# Designing a minibinder against a bacterial glutaredoxin

A loop histidine, whose ring offers both hydrogen bonding and a flat surface, is the most distinctive residue at this site on glutaredoxin from Saprospiraceae bacterium. Every structure and binding outcome here is a computed prediction, and none comes from an experiment.

Target sequence: MKTNPREILLYYNEDSSSDRKTLAMAQSISRHIKSYDFKRSSNSPTGWQFILNNLNIHPKLLFNKAHPEYQKNIRGKEFGTEDWINILSNNPHLMKAPIAIKGNQVVLVGTPTDIYRLL

Starting 88-residue minibinder: NMERLTIEYEGLRIELELPEPVYKAAVEWIKKVKGNEKKSLLQFADELEDVMLEAKERLDQEERQEAWNALSKFAEAVDRHNRRRRRQ

The predicted pose of the binder on its target:
Amino acid sequence: MKTNPREILLYYNEDSSSDRKTLAMAQSISRHIKSYDFKRSSNSPTGWQFILNNLNIHPKLLFNKAHPEYQKNIRGKEFGTEDWINILSNNPHLMKAPIAIKGNQVVLVGTPTDIYRLL
Amino acid sequence: NMERLTIEYEGLRIELELPEPVYKAAVEWIKKVKGNEKKSLLQFADELEDVMLEAKERLDQEERQEAWNALSKFAEAVDRHNRRRRRQ
């Protein structure tokens, strides 16, 4: 079953005030936002592969580098593609910003205005 | 405006095309760290990426995408270079 072509899936951390502001902006732009808390709606490895393939951003750039767990476990280390997918799947709380998906378009929403790339 | 930055560090050499605000931030940071404590390649790259990530937040949508492309190119080049070094 195909989704509504105007529907935007927004994955975000509900505990993050900046992520909540991004959700509010997205909702002011579109009535077709489906939002998901990263902690409760973990993506499968296949889902993360889709995200990485369509985001065209190196996986290490997706993390909140200020987070102590990033500093301890990720910074300065080399990982392969499968490793990055496992890290993202198991540690969505380390994401620096929401991920928005519309069809085959995937955007890291570093600022709320990045939503306009999907319109 | 896109500016060309050549980065040379610990045997890595790469050229990046960066929006001017990101270019200026990167150049300024590199100048500040060259006279200080020596950093590993991976630490240098991680910190430079953070500087560029912060600078790109003030760019319009198109320039932010160009900055993302350059950042990804840099990150990949660092990974490839580091893998070659470990084989020597």
């Amino acid at each position: 079953m195909k989704t509504n072509p105007r529907e935007i899936l927004l994955y975000y951390n509900e505990d993050s005030s900046s992520d909540r502001k991004t959700l509010a902006m997205a909702q002011s732009i579109s009535r077709h936002i489906k939002s998901y808390d990263f902690k409760r709606s973990s993506n499968s490895p296949t889902g993360w592969q889709f995200i990485l393939n369509n985001l065209n951003i190196h996986p290490k750039l997706l993390f909140n580098k200020a987070h102590p767990e990033y500093q301890k476990n990720i910074r300065g280390k080399e990982f392969g593609t499968e490793d990055w997918i496992n890290i993202l799947s198991n540690n969505p709380h380390l994401m620096k910003a929401p991920i928005a998906i519309k069809g085959n378009q995937v955007v890291l929403v570093g600022t709320p205005t990045d939503i306009y790339r999907l319109l | 405006n896109m500016e060309r930055l050549t980065i040379e560090y610990e045997g890595l050499r790469i050229e990046l095309e960066l929006p001017e605000p990101v270019y200026k931030a990167a150049v300024e940071w590199i100048k500040k760290v060259k006279g200080n404590e020596k950093k590993s390649l991976l630490q240098f790259a991680d910190e430079l990426e953070d500087v560029m990530l912060e600078a790109k937040e003030r760019l319009d949508q198109e320039e932010r995408q160009e900055a993302w492309n350059a950042l990804s190119k840099f990150a990949e080049a660092v990974d490839r270079h580091n893998r070659r070094r470990r084989r020597q």

The starting design has no reliably modelled placement on the target. Mutations are always on the binder, and each mutant is built from and compared with the current lead, initially the starting design.

## The binder's second and third helices

Asp46Arg scores below the starting design. It reverses a charge on helix 2, but neither version docks convincingly, so no contacts explain the drop. The starting design remains the lead.

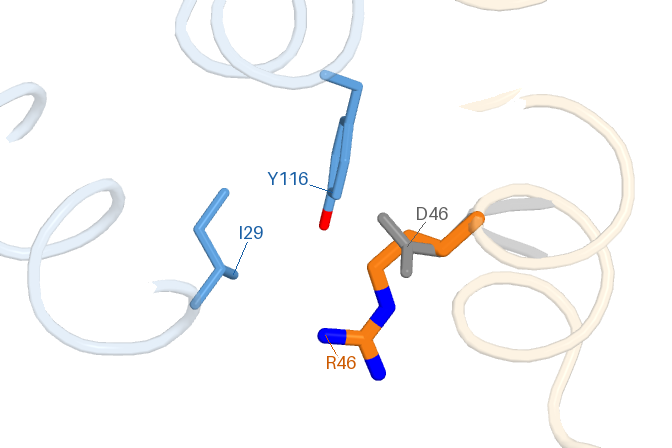
Asp46Arg with the old binder laid onto the new pose, showing the old side chain in gray, the new one in orange and target residues Ile29 and Tyr116 in blue. Dashes in these pictures mark polar contacts in a single prediction; the description keeps to bonds found in a majority of the models.

Trp68Leu + Ala75Leu + Asp79Glu is strongly favored by the calculation. A well-defined complex appears, with all of these helix 3 residues at the interface. Leu75 nestles against the target's His58, Lys60 and Leu61, while Leu68 just grazes that same leucine. Glu79 rests against target His58 and hydrogen bonds to it and to Trp84.

Plausibly, leucine fills space that alanine cannot, and glutamate reaches farther than aspartate. The mutations arrive together, though, so none can claim the gain alone. All three carry forward in the new lead.

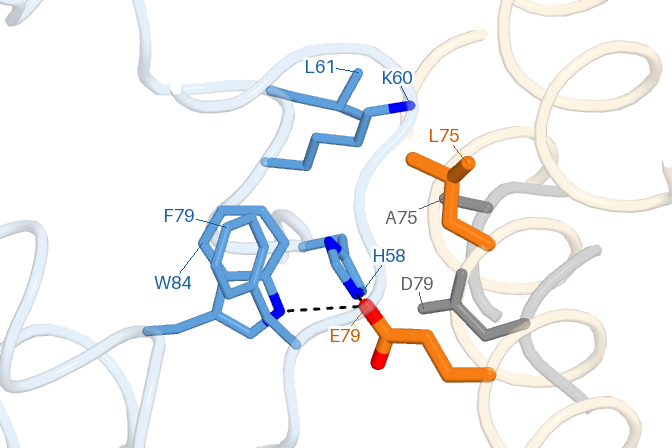
Asp79Glu and Ala75Leu with target His58, Lys60, Leu61, Phe79 and Trp84.

Leu71Ile is predicted to destabilize the complex severely. The binder's Leu71 lies against target Leu61, and with isoleucine there the docking becomes uncertain. The two are equally sized and hydrophobic, so the likely issue is shape: isoleucine branches right beside the backbone and suits a helix less well.

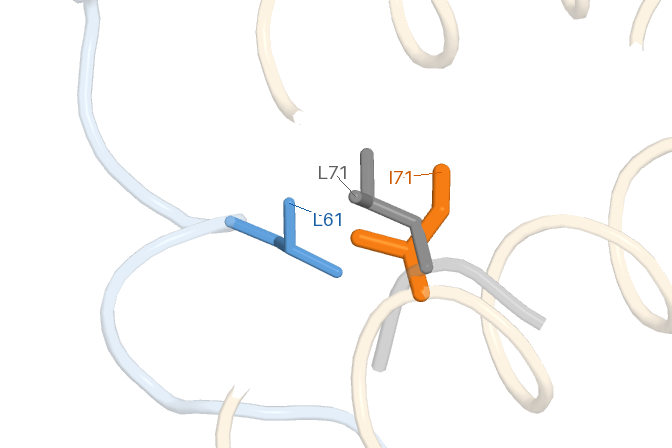
Leu71Ile with target Leu61.

Glu79Met also scores far below the lead, and again no dependable pose remains. Methionine has similar reach but cannot reproduce the carboxylate's hydrogen bonds to target His58 and Trp84. This suggests that the position needs a good acceptor as well as length.

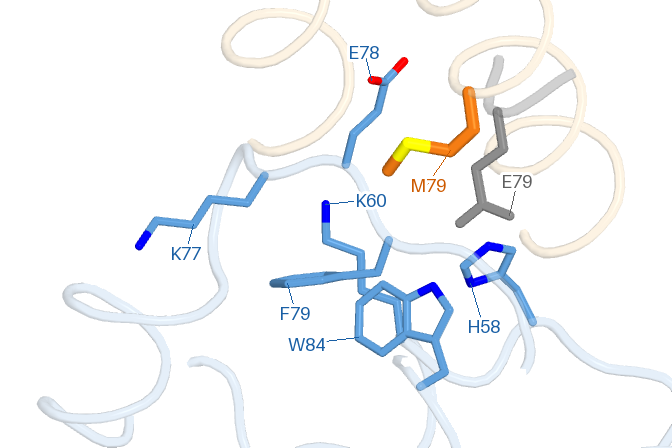
Glu79Met with target His58, Lys60, Lys77, Glu78, Phe79 and Trp84.

## Around the target's Leu61 and His58

With Leu53Glu, predicted binding is improved. The original helix 2 leucine contacts target Leu61 and Lys65. Glutamate keeps the Leu61 contact and forms salt bridges with target Lys65 and Lys96, so it probably suits a spot where a hydrophobic surface meets positive charge.

The gain comes even though binder Leu42 loses contact with target Glu78 and binder Lys56 now sits near the like-charged target Lys96. Glu53 joins the current lead.

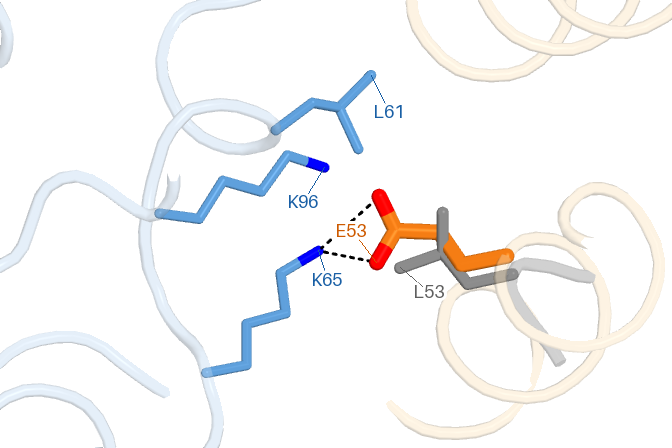
Leu53Glu with target Leu61, Lys65 and Lys96.

Glu76Tyr leaves predicted binding essentially unchanged. On helix 3, the glutamate only brushes target His58, whereas tyrosine makes fuller contact with it. Meanwhile binder Glu53 loses its packing against target Leu61, which may offset any benefit. The lead keeps Glu76.

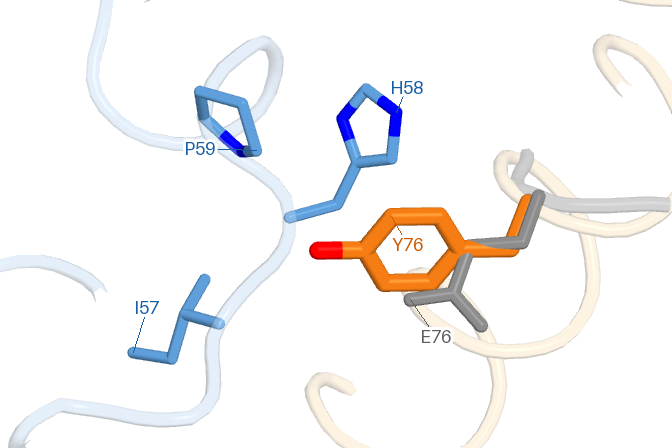
Glu76Tyr with target Ile57, His58 and Pro59.

Glu49Ile + Ser72Thr + Asn82Gln scores about level with the lead. Ile49 gives up glutamate's salt bridges to target Lys60 and Lys65 and only skims Leu61 and Lys65. Thr72, like serine, touches target His58 and hydrogen bonds to its backbone. Gln82 stays against target Glu78 but loses asparagine's hydrogen bond.

Elsewhere, binder Asp50 picks up a salt bridge to target Lys65 and binder Leu42 meets target Gly76, perhaps compensating. None of these mutations is kept.

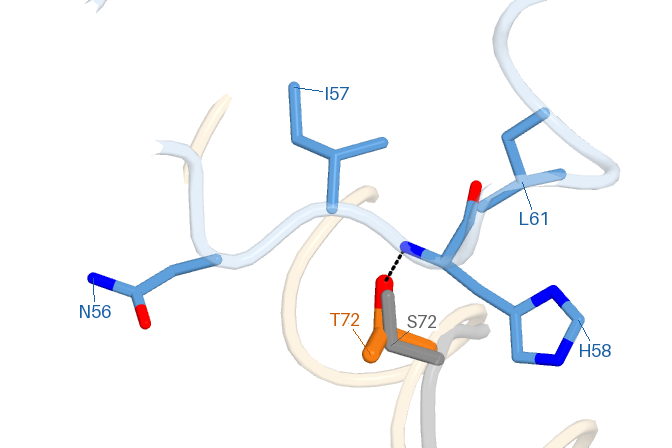
Ser72Thr with target Asn56, Ile57, His58 and Leu61.

For Glu47Asn + Leu71Ile + Ser72Trp, the predicted effect is strongly negative. Asn47 turns a marginal contact with target Arg75 into a hydrogen bond, and Ile71 still meets target Leu61. Trp72 spreads across target Asn56, Ile57 and His58 but forfeits serine's backbone hydrogen bond. Binder Glu79 also loses its bond to target Trp84, while binder Asp50 gains a salt bridge to target Lys65.

Leu71Ile is already very costly alone, so the drop cannot be pinned on the bulky tryptophan.

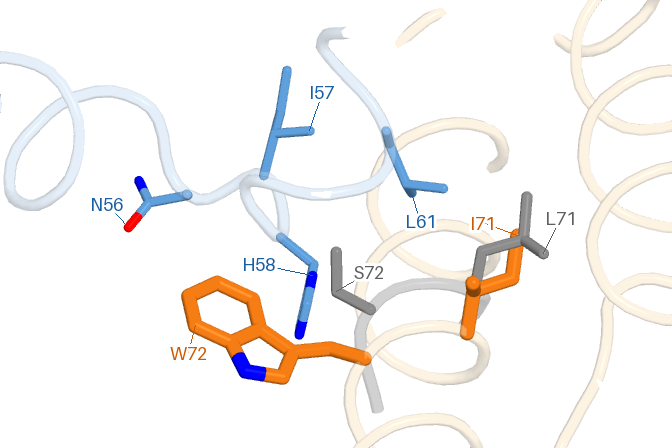
Ser72Trp and Leu71Ile with target Asn56, Ile57, His58 and Leu61.

Leu75Met is disfavored by the calculation. Methionine reaches the same target residues, His58, Lys60 and Leu61, but binder Glu49 no longer lies against target Leu61. Leucine's compact, branched tip may fit here better than a flexible chain, although the contacts give only that indirect clue.

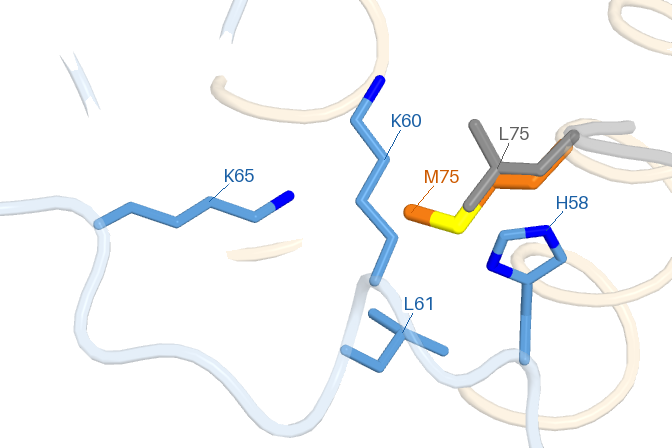
Leu75Met with target His58, Lys60, Leu61 and Lys65.

## Helix 2 and the target's Arg75

Glu47Gln makes no appreciable difference to predicted binding. Both side chains make only glancing contact with target Arg75, so this charge seems to contribute little. Glu47 stays.

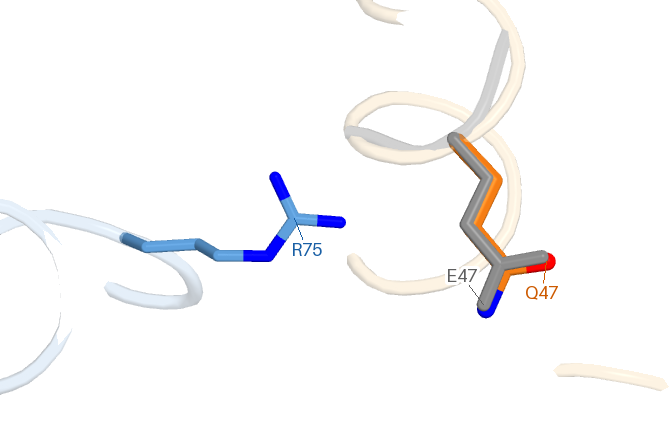
Glu47Gln with target Arg75.

Asp50Tyr scores below the lead. Aspartate forms a salt bridge with target Arg75, which tyrosine hardly reaches. Binder Asp46 takes up a bridge to that arginine and contacts target Gly76, and binder Glu53 settles against target Lys65. These adjustments apparently do not replace the carboxylate at position 50.

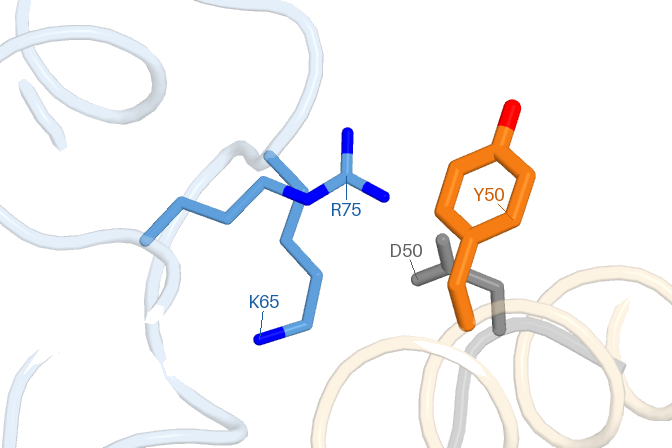
Asp50Tyr with target Lys65 and Arg75.

The predicted effect of Asp46Glu is neutral. In the lead, Asp46 bridges to target Lys60, lies along Arg75 and hydrogen bonds to the Gly76 backbone. The longer glutamate keeps all of this and adds a salt bridge to Arg75, but binder Glu49 loses contact with target Leu61. Either acid seems to serve, and aspartate is retained.

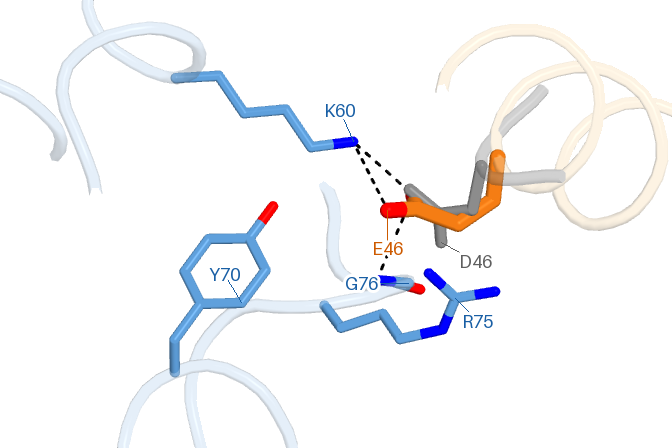
Asp46Glu with target Lys60, Tyr70, Arg75 and Gly76.

Leu42Met + Asp50Val + Glu53Arg sharply reduces predicted binding. Met42 trades leucine's contact with target Lys77 for faint ones with Gly76 and Glu78. Val50 has no lasting partner, leaving binder Asp46 to bridge to target Arg75. Arg53 lies against target Leu61 and Lys65 and hydrogen bonds to the Phe63 backbone, but it loses glutamate's salt bridges and brings positive charge near target Lys96.

On helix 3, Glu79 and Asn82 lose their hydrogen bonds to target Trp84 and Glu78, respectively. Stripping acids from a face that meets lysines and arginine is a likely cause, though the individual costs cannot be separated.

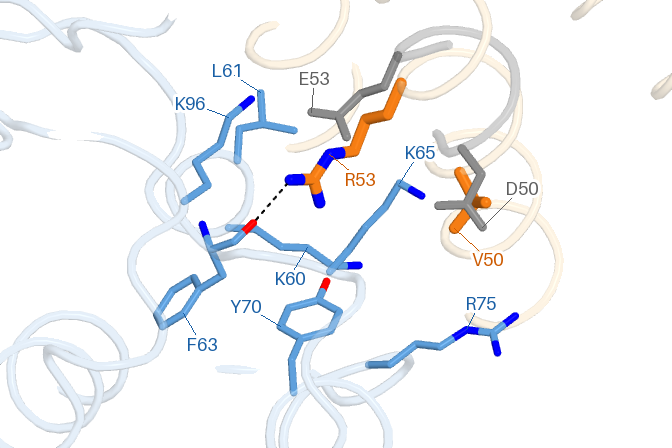
Glu53Arg and Asp50Val with target Lys60, Leu61, Phe63, Lys65, Tyr70, Arg75 and Lys96.

## The center and rim of the interface

Gln43Leu + Glu47Asp + Glu76Tyr is neither favored nor disfavored by the calculation. Leu43 brushes target Gly76, where glutamine has no consistent contact, and Asp47 forms a salt bridge with target Arg75. Tyr76 again leans on target His58, and binder Ser72 gains contact with target Ile57. The contacts do not explain why these additions bring no gain, and the lead stays as it is.

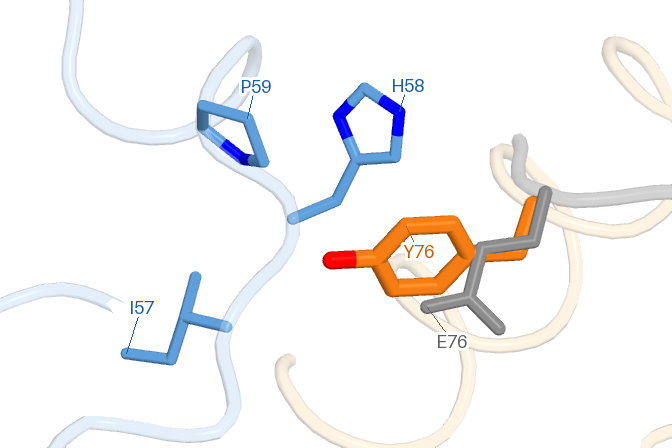
Glu76Tyr with target Ile57, His58 and Pro59.

Lys56Arg + Leu75Lys + Glu76Asp is predicted to destabilize the complex greatly. No reliable pose survives. Arg56 preserves a positive charge that in the lead sits near target Lys96, and Asp76 shortens a side chain that only brushes target His58. The main suspect is Lys75, which puts a charge where leucine meets target His58, Lys60 and Leu61, but this mutant does not isolate it.

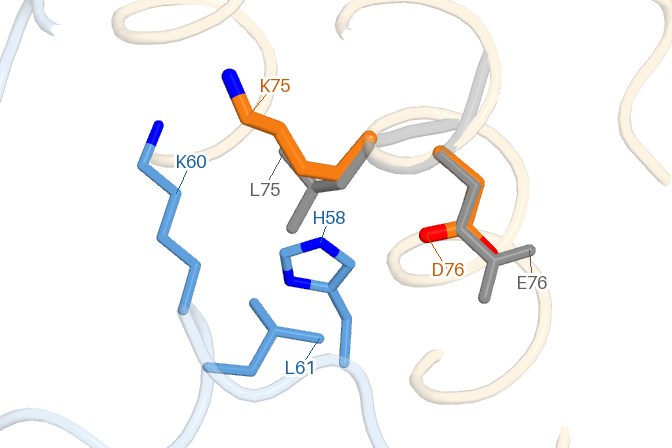
Leu75Lys and Glu76Asp laid onto the lead's pose, with target His58, Lys60 and Leu61.

Glu53Met + Leu68Ile + Ser72Pro scores far below the lead. It too lacks a trustworthy placement. Methionine cannot make the salt bridges to target Lys65 and Lys96, and isoleucine reshapes a light contact with target Ile57 and Leu61. Proline removes the hydroxyl at the target His58 backbone and may kink helix 3. Any of these could contribute.

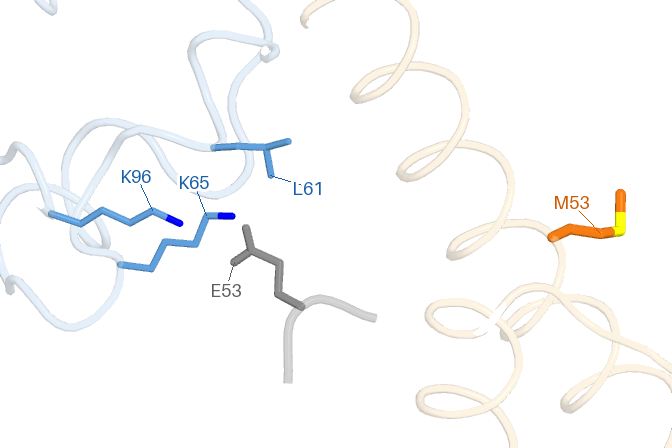
Glu53Met laid onto the lead's pose, with target Leu61, Lys65 and Lys96.

Predicted binding is about unchanged by Arg83Gln. The helix 3 arginine only skims target Glu78. The mutant gains a backbone hydrogen bond between position 83 and that glutamate while losing the bond from binder Asn82, possibly an even exchange. Arg83 is kept.

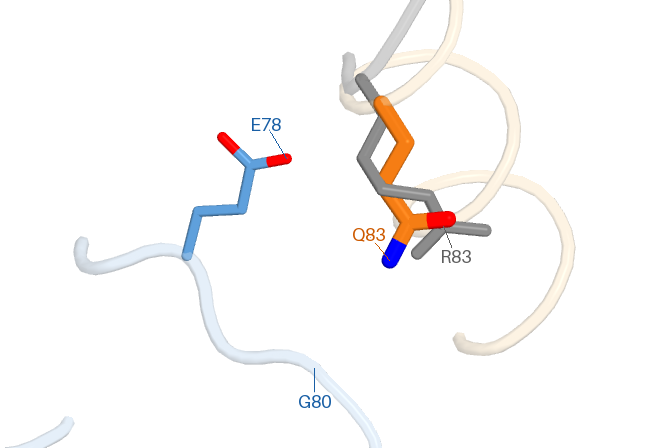
Arg83Gln with target Glu78 and Gly80.

Asp50Ser has a negative predicted effect. Serine loses the salt bridge to target Arg75 and makes no persistent contact. Binder Asp46 again bridges to the arginine, this time losing its hydrogen bond to the target Gly76 backbone. Since both a small and a large neutral residue fall short at position 50, the missing charge is the likelier explanation.

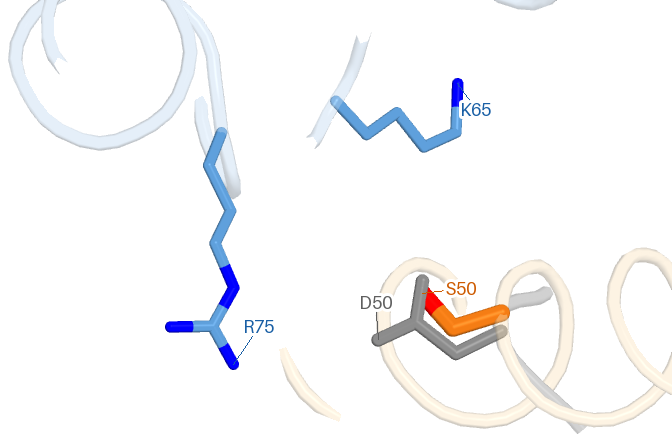
Asp50Ser with target Lys65 and Arg75.

## What this target wants from a binder

The best design is Leu53Glu + Trp68Leu + Ala75Leu + Asp79Glu. It scores far above the starting design and has a confidently modelled interface.

Final sequence: NMERLTIEYEGLRIELELPEPVYKAAVEWIKKVKGNEKKSLLQFADELEDVMEEAKERLDQEERQEALNALSKFLEAVERHNRRRRRQ

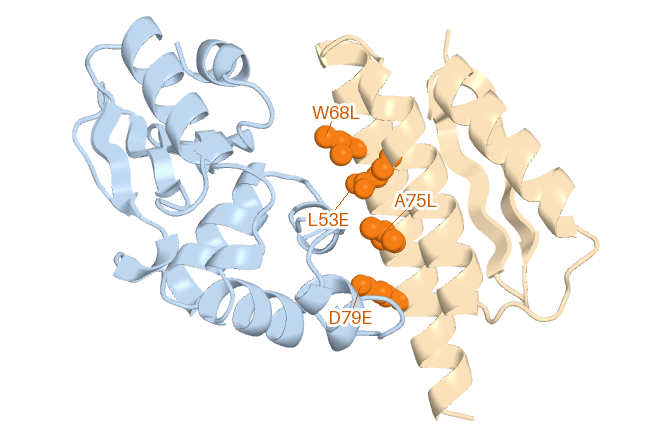
The final complex, with the target in pale blue, the binder in pale orange and side chains that differ from the start as orange spheres.

The predictions favor a closely fitted center on helix 3. Binder Leu71 meets target Leu61, and binder Leu75 covers target His58, Lys60 and Leu61. Beside them, binder Glu79 hydrogen bonds to target His58 and Trp84. Binder position 72 bonds to the target His58 backbone with serine or, in one combined mutant, threonine.

On helix 2, the predictions favor acids facing the target's positive charges, most clearly Asp50 for target Arg75 and Glu53 for target Lys65 and Lys96. Binder Asp46 and Glu49 also pair with target Lys60, although glutamate serves at 46 and one combination tolerates losing the acid at 49.

At the rim, binder Leu42 meets target Lys77, binder Asn82 and Arg86 engage target Glu78, and binder Gln61 reaches target Asp114 and Arg117. None of these is tested alone. Binder positions 47, 76 and 83 accept the single substitutions tried, without predicted gain.

The calculations argue against isoleucine at binder position 71, methionine at 75 or 79, and neutral residues at 50. Positive charge at 53 or 75 and proline at 72 also look risky, though that evidence comes only from combined mutants.